A minibinder against a cytidyltransferase-like domain-containing protein

Target, a cytidyltransferase-like domain-containing protein or one domain of it: MKKVVWENKSNGQLCVTIPKGSGIKAGDIVGIEKEKIRTIVYSFIVGDLFHYGHLRILEKANEIGDYHICGVLTDKAVLEYKDIPITSFEERKAIISNLRCVDMTMAQTSKDPTENLKKIHEQFPKAKIILIHGDNWKKIIGEKFIKKIKGKTIKLPYYSRLSDNKIINEIKVRTI

Starting minibinder, 63 residues: SELEEALDYLQKTYGERVIKEFGLSEKEFKANALQKIYNIAKFAGNEDLAKAAKKKQKEVEAS

Structure prediction before any mutation:
Amino acid sequence: MKKVVWENKSNGQLCVTIPKGSGIKAGDIVGIEKEKIRTIVYSFIVGDLFHYGHLRILEKANEIGDYHICGVLTDKAVLEYKDIPITSFEERKAIISNLRCVDMTMAQTSKDPTENLKKIHEQFPKAKIILIHGDNWKKIIGEKFIKKIKGKTIKLPYYSRLSDNKIINEIKVRTI
Amino acid sequence: SELEEALDYLQKTYGERVIKEFGLSEKEFKANALQKIYNIAKFAGNEDLAKAAKKKQKEVEAS
């Protein structure tokens, strides 16, 4: 079980949340260990009218590293892409924050992920950062900073249902 | 039509908020909503809906 430590600002106490379905109950003794994160994968997404194609990209990104942080673009950041979000930032963030393939979300206030990448590098200075891009964009934004910190940029293909149709056609050929 | 139903749903559910928050015209909202419908239709393999959405989007943008 991996949990992010948070601080209760009113008393300065460091806390972790233990889900009721975890099998851990009140009175149990648990060990807490700071996990050694070697590779952080950063993806960023609008997530407007979320569907399976969005999920598949995030699942593939999650397979690449030890810890997956997903930037959710704010409404203002979406406008920089000449796009207009239909669903609210809070709805988009809530959906993405609940995905099993995303360990943490961050608000991304610009189309440029660089400020979030800087924050992650400051918090995890020993971790290698891998920036994920979809292949439907010509320009890789944030690559300059990634190169500066000796990180890596990976392009992932946009997922479509055409690959499912290809599999179905192959089955038909083999069974006829 | 399926396109008209999808567009009406997005406008009724989100239109007032999005138009007000971003200072959009109704035309700008409609064009963006049609782009979203196109993307979902293409993902789902619904080529008829995707073609209808793209056609309508071009008409809205040209008007």

The site centred on two stretches of the target. Along its Asp83 to Thr87 loop lay the binder's Tyr14, Val18, Phe22 and Leu24, while binder Arg17 and Asn32 made hydrogen bonds to the loop's backbone. The target's Asp48 to Gly53 stretch met binder Leu10, Ile40 and Phe43, and binder Lys36 reached both regions. All structures and outcomes here were computed, so statements about binding describe the quality of a predicted interface, untested by experiment.

The first mutant, E28D+K36L, had lower predicted affinity than the starting design. In the binder's second helix, Glu28 had made no lasting contact, but Lys36 had formed salt bridges with target Asp48 and Asp83 and rested against Leu49 and Ile86. Leucine offers hydrocarbon without a positive charge, so losing the salt bridges was a plausible cause, although the mutant could not be placed reliably.

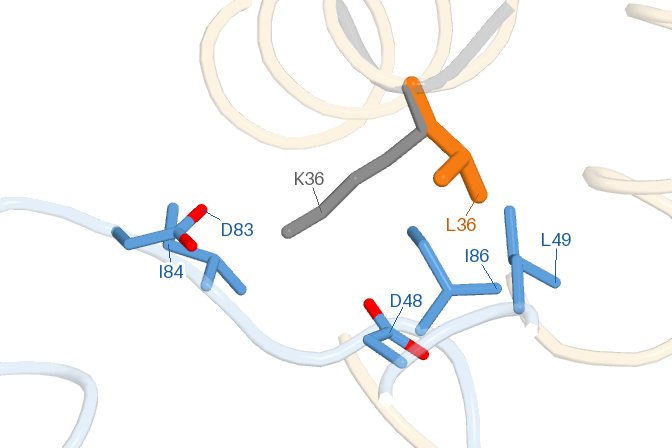
K36L is laid onto the earlier pose, with the old side chain gray, the new one orange, and target Asp48, Leu49, Asp83 and Ile86 blue. The close-ups each come from a single predicted structure, whose polar contacts are dashed; the discussion ignores those that don't recur across predictions.

L24D+E28L, also made from the starting design, lowered predicted affinity. Leu24, in the loop between the binder's first two helices, had leaned on target Ile84, whereas binder Glu28 had no regular partner. No dependable pose emerged. Aspartate is costly to remove from water and probably made a poor neighbour for the nonpolar isoleucine.

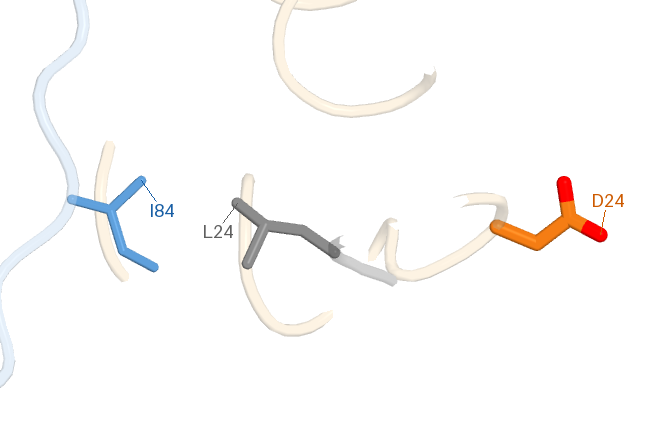
L24D is overlaid on the earlier pose beside target Ile84.

With Y14V+F43I, predicted affinity fell below that of the start. Tyr14 in the binder's first helix had covered target Ile86 and Thr87, and Phe43 in its second had met target His51, Tyr52, Gly53 and Arg161. Both rings gave way to smaller, beta-branched side chains, which reach less far and suit helices less well. Either change could have mattered, and the new binding position was uncertain.

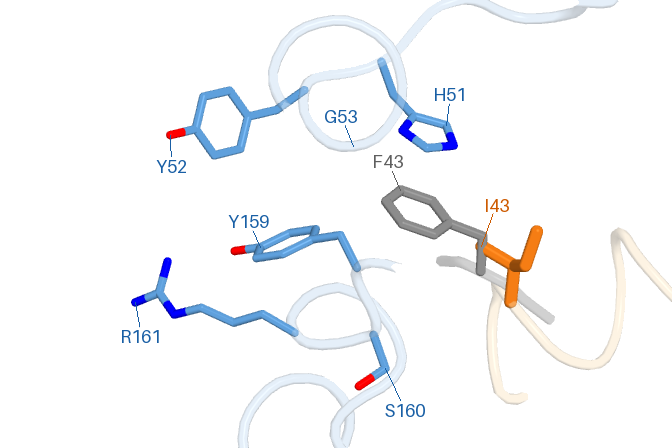
F43I is shown with target His51, Tyr52, Gly53 and Arg161.

The mutant N32Y+A44E gave lower predicted affinity than the start. In the binder's second helix, Asn32 had touched target Ile84 and hydrogen-bonded to its backbone, while Ala44 had grazed target Arg161. A bulky tyrosine would be unlikely to reproduce the short amide's bond. Glutamate might in principle pair with the arginine, but there was no trustworthy structure to check.

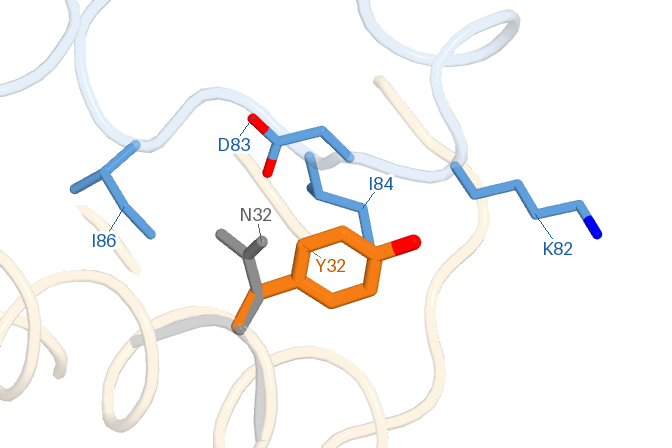
N32Y is laid onto the earlier pose near target Lys82, Asp83, Ile84 and Ile86.

For L10F+E28D, predicted affinity was lower, and the starting design remained the best design so far. Leu10 in the binder's first helix had nestled against target Leu49, while binder Glu28 had no stable contact. Phenylalanine kept the hydrophobic character but may have been too bulky. With the pose unresolved, a cost from aspartate, a weaker helix former than glutamate, could not be excluded.

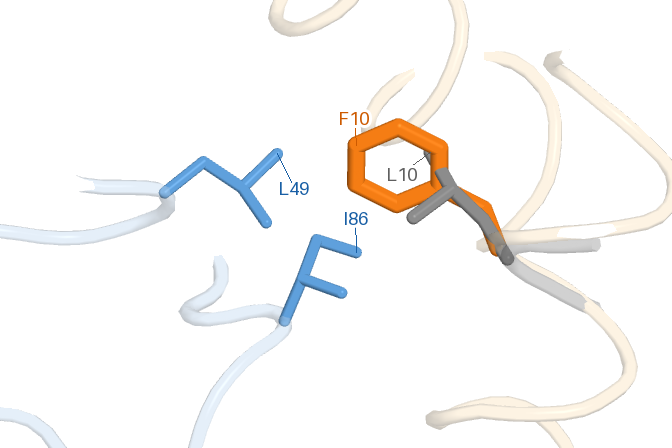
L10F is superimposed on the earlier pose with target Leu49 and Ile86.

E21D+L24I produced much higher predicted affinity than the start. Glu21 in the binder's first helix had sat close to the like charge of target Asp75, and the shorter Asp21 made no persistent contact. Binder Ile24 lay against target Ile84, as leucine had. Relief of repulsion and a better nonpolar fit were both reasonable explanations, which this pair could not separate. Both replacements were carried forward.

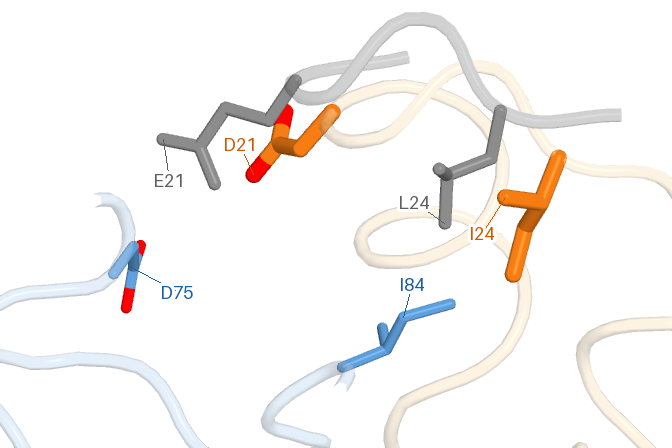
L24I and E21D are shown with target Ile84 and Asp75.

Adding K42V+F43M to that design raised predicted affinity. In the binder's second helix, Lys42 had only brushed target Glu170. Val42 instead met target Leu162, and its backbone made hydrogen bonds to Ser160 and to the backbone of Arg161. Binder Phe43 had by then spanned target His51 to Gly53 and Tyr158 to Arg161; Met43 retained His51, Tyr159 and a backbone bond with Arg161. A compact valine beside a flexible methionine may have let the main chain settle against this target loop. This became the best design so far.

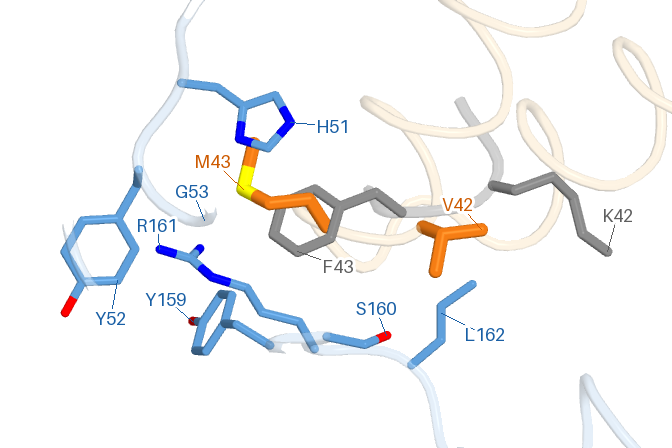
F43M and K42V appear with target His51 to Gly53 and Tyr159 to Leu162.

F22W+I24E had much lower predicted affinity than the new best design so far. Phe22 in the binder's first helix had fitted among target Asp75, Leu79, Ile84 and Pro85, with binder Ile24 also on Ile84. The mutant found no convincing placement. Tryptophan may have overfilled the space, while glutamate, like the earlier aspartate at position 24, would have brought charge to a nonpolar contact.

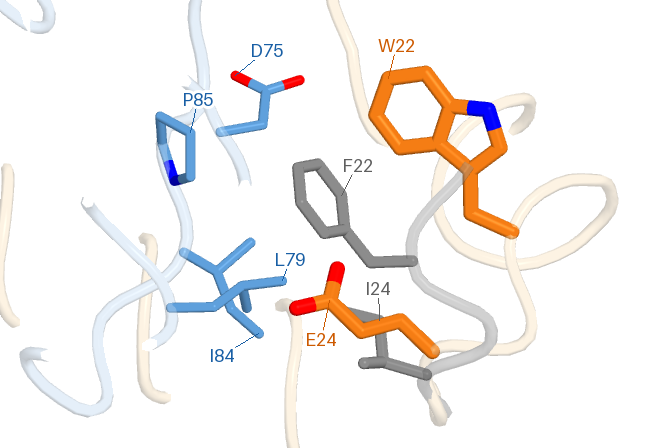
F22W and I24E are laid onto the earlier pose among target Asp75, Leu79, Ile84 and Pro85.

After L10K+F22V, predicted affinity was far lower. Binder Leu10 had made a hydrophobic contact with target Leu49, and binder Phe22 had covered the patch around target Leu79 and Pro85. Lysine added charge at the first site, and valine was probably too short for the second. Both readings rested on the old contacts, since the new arrangement was uncertain.

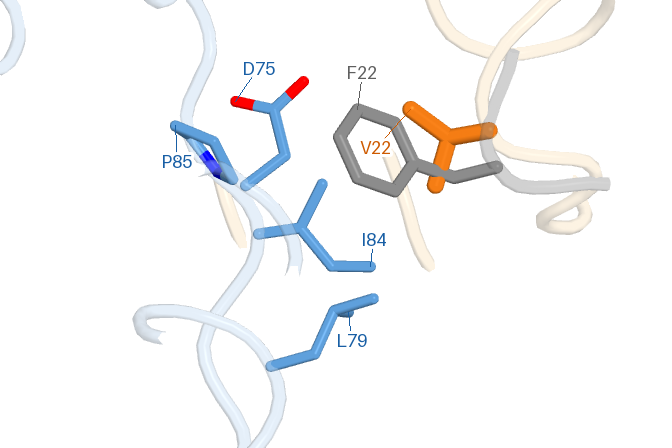
F22V is overlaid on the earlier pose with target Asp75, Leu79, Ile84 and Pro85.

The pair V18Y+N46Y lowered predicted affinity sharply. Val18 in the binder's first helix had rested on target Ile86. In an altered pose, Tyr18 met target Leu79, Ile84 and Pro85 and hydrogen-bonded to the Pro85 backbone. In a binder loop, Tyr46 lost the faint contact that Asn46 had with target Leu162. The large ring at position 18 may have displaced the binder, gaining local contacts at the expense of the overall fit.

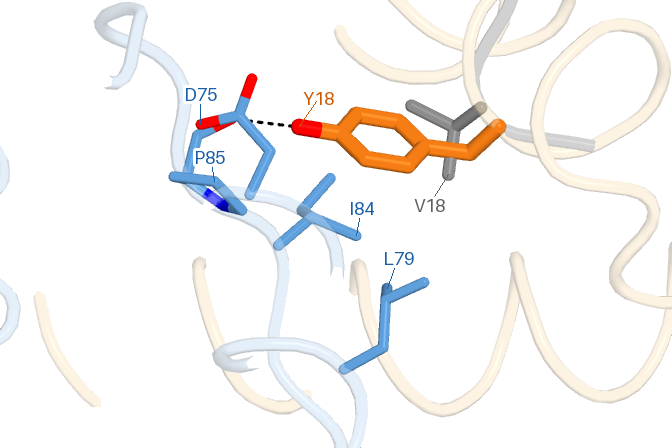
V18Y is shown near target Leu79, Ile84 and Pro85, with the old binder laid onto the new pose.

N32I+V42K left predicted affinity much lower than in the best design so far. The binder shifted, and its Ile32 lay against target Lys82 and Asp83, with no amide to bond to the Ile84 backbone. Binder Lys42 kept none of valine's contacts with target Ser160, Arg161 and Leu162. Hydrogen bonds thus vanished at two separate parts of the site, and either loss could have been decisive.

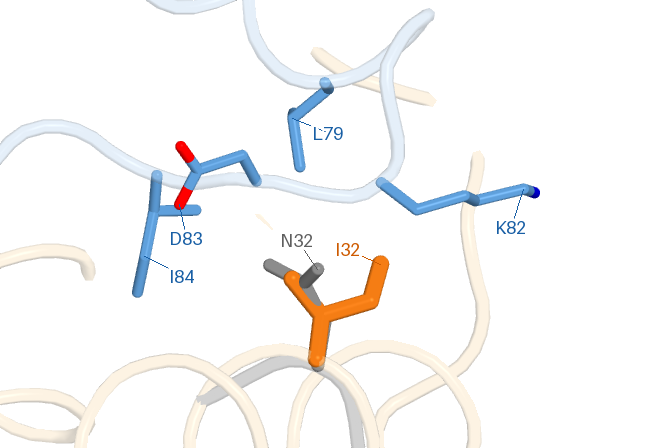
N32I is shown near target Lys82, Asp83 and Ile84, with the old binder laid onto the new pose.

With F22Y+V42L, predicted affinity dropped steeply. Tyrosine added a hydroxyl to the binder ring that had faced target Leu79, Ile84 and Pro85, and leucine lengthened the side chain that had met target Leu162. No reliable complex was obtained. That such conservative changes cost so much suggested a tight fit at one or both positions.

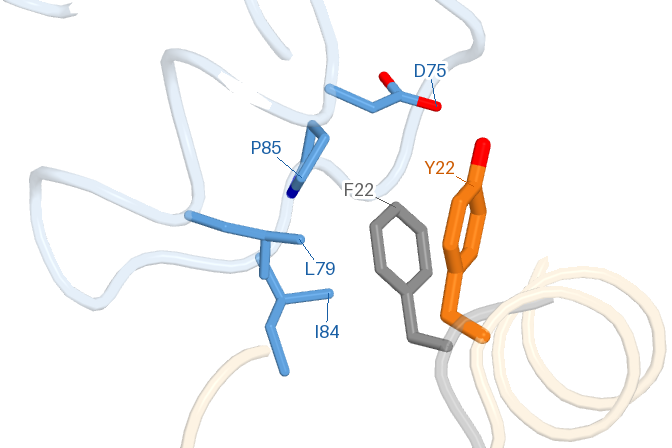
F22Y is superimposed on the earlier pose beside target Asp75, Leu79, Ile84 and Pro85.

The mutant E16D+A44Q had higher predicted affinity than the best design so far. Position 16 in the binder's first helix had no consistent target contact before or after, and binder Gln44 only skimmed target Arg161, as alanine had. These contacts did not explain the gain. Both replacements were kept, joining E21D, L24I, K42V and F43M.

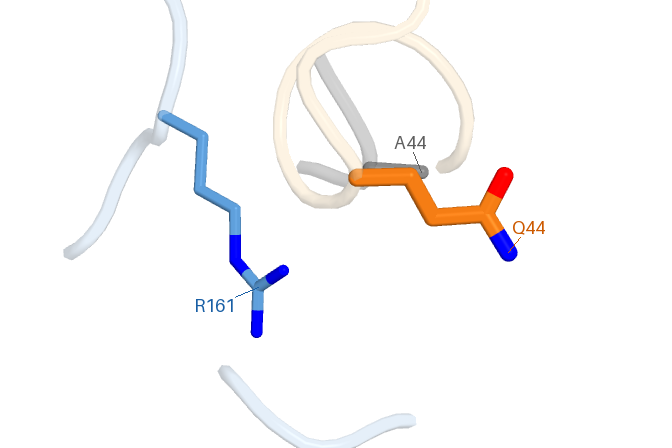
A44Q is shown beside target Arg161.

On that background, A33S+K36F gave far lower predicted affinity. In the binder's second helix, Ala33 had lightly touched target Ile86. Binder Lys36 had paired with target Asp48 and Asp83, lain along Leu49 and Ile86, and bonded to the Ile84 backbone. Phenylalanine could supply none of those polar interactions, and the pose was left undefined. Together with K36L, this pointed to a need for the charge, though neither replacement was tested alone.

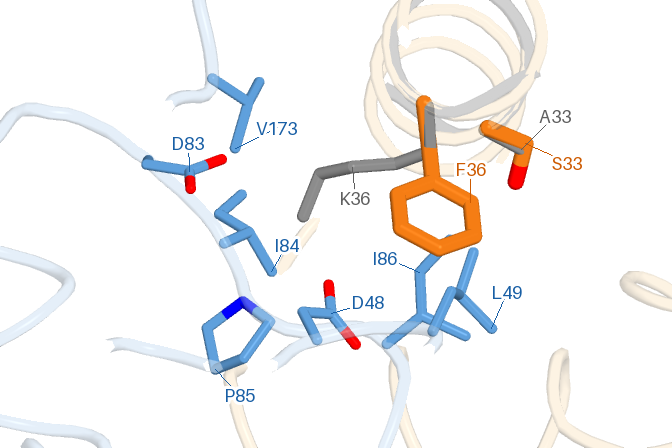
K36F and A33S are laid onto the earlier pose near target Asp48, Leu49, Asp83, Ile84 and Ile86.

N39K+V42E reduced predicted affinity. Asn39 in the binder's second helix had rested on target Ile171, whereas Lys39 only grazed target Tyr158. Binder Val42 had by this stage reached target Ile167 and Ile171 as well as Leu162. Glu42 kept the Leu162 contact and the bond to Ser160, and moved its other backbone bond from Arg161 to Leu162, but lost both isoleucines. Charged side chains probably suited this hydrophobic surface poorly.

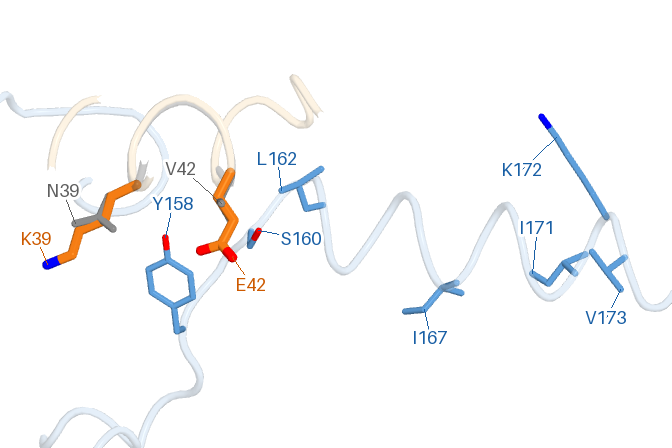
V42E and N39K appear with target Tyr158, Ser160, Leu162, Ile167 and Ile171.

For N39Q+M43F, predicted affinity was lower than in the best design so far. The binder's longer Gln39 met target Ile176 instead of Ile171. Its restored Phe43 touched target His51 and Tyr159, as methionine had, and also Gly53. Leaving Ile171, common to both replacements at position 39, may have been the cost, although the rigid ring could also have fitted less well than methionine.

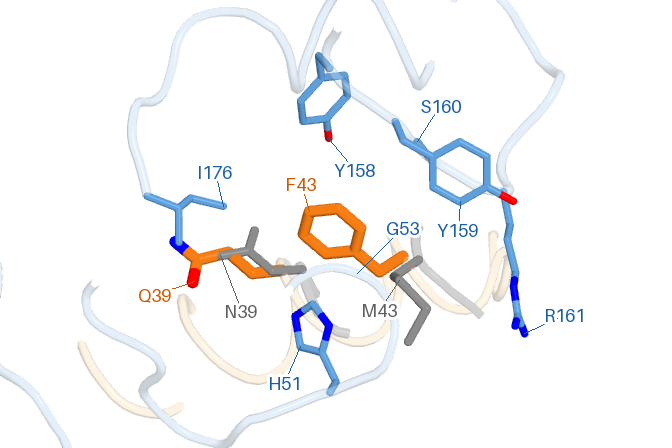
M43F and N39Q are shown with target His51, Gly53, Tyr159 and Ile176.

The best design overall carried E16D+E21D+L24I+K42V+F43M+A44Q, with a confidently modelled interface and much higher predicted affinity than the start.

Its sequence was: SELEEALDYLQKTYGDRVIKDFGISEKEFKANALQKIYNIAVMQGNEDLAKAAKKKQKEVEAS

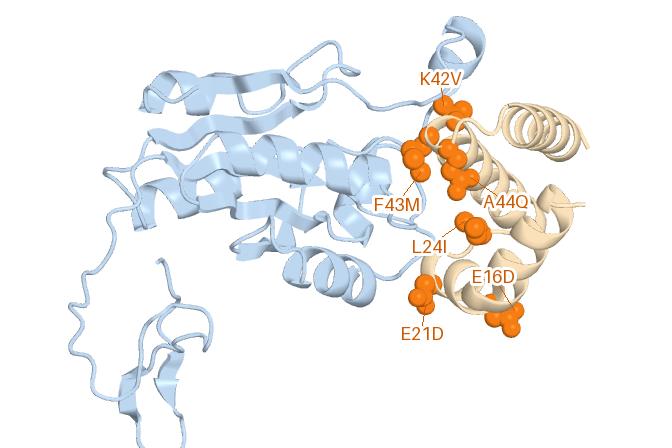
The whole final complex is shown with the target pale blue, the binder pale orange and the side chains that differ from the start as orange spheres.

The predictions favored a binder that covered target Leu49, Leu79 and Ile84 to Ile86 with closely sized, largely nonpolar side chains: Leu10, Tyr14, Val18, Phe22, Ile24 and Ile40. Among these, they favored lysine at binder position 36 for target Asp48 and Asp83, and a short amide at 32 for the Ile84 backbone, with binder Arg17 bonding to the target's Ile86 backbone.

Across the site, the preferred binder combination was Asn39, Val42 and Met43, uncharged residues that met target His51, Tyr159, Leu162, Ile167 and Ile171 and allowed main-chain bonds to Ser160 and Arg161. Binder Gln35 and Tyr38, never varied, added bonds to the backbones of target Glu170 and Ile167. Because replacements came in pairs, the cautions for single positions remained inferences: the predictions argued against a long acidic side chain near target Asp75, charge at binder positions 10, 24, 39 or 42, a hydrophobic residue at 36, and changes of size at 10, 14, 18 or 22.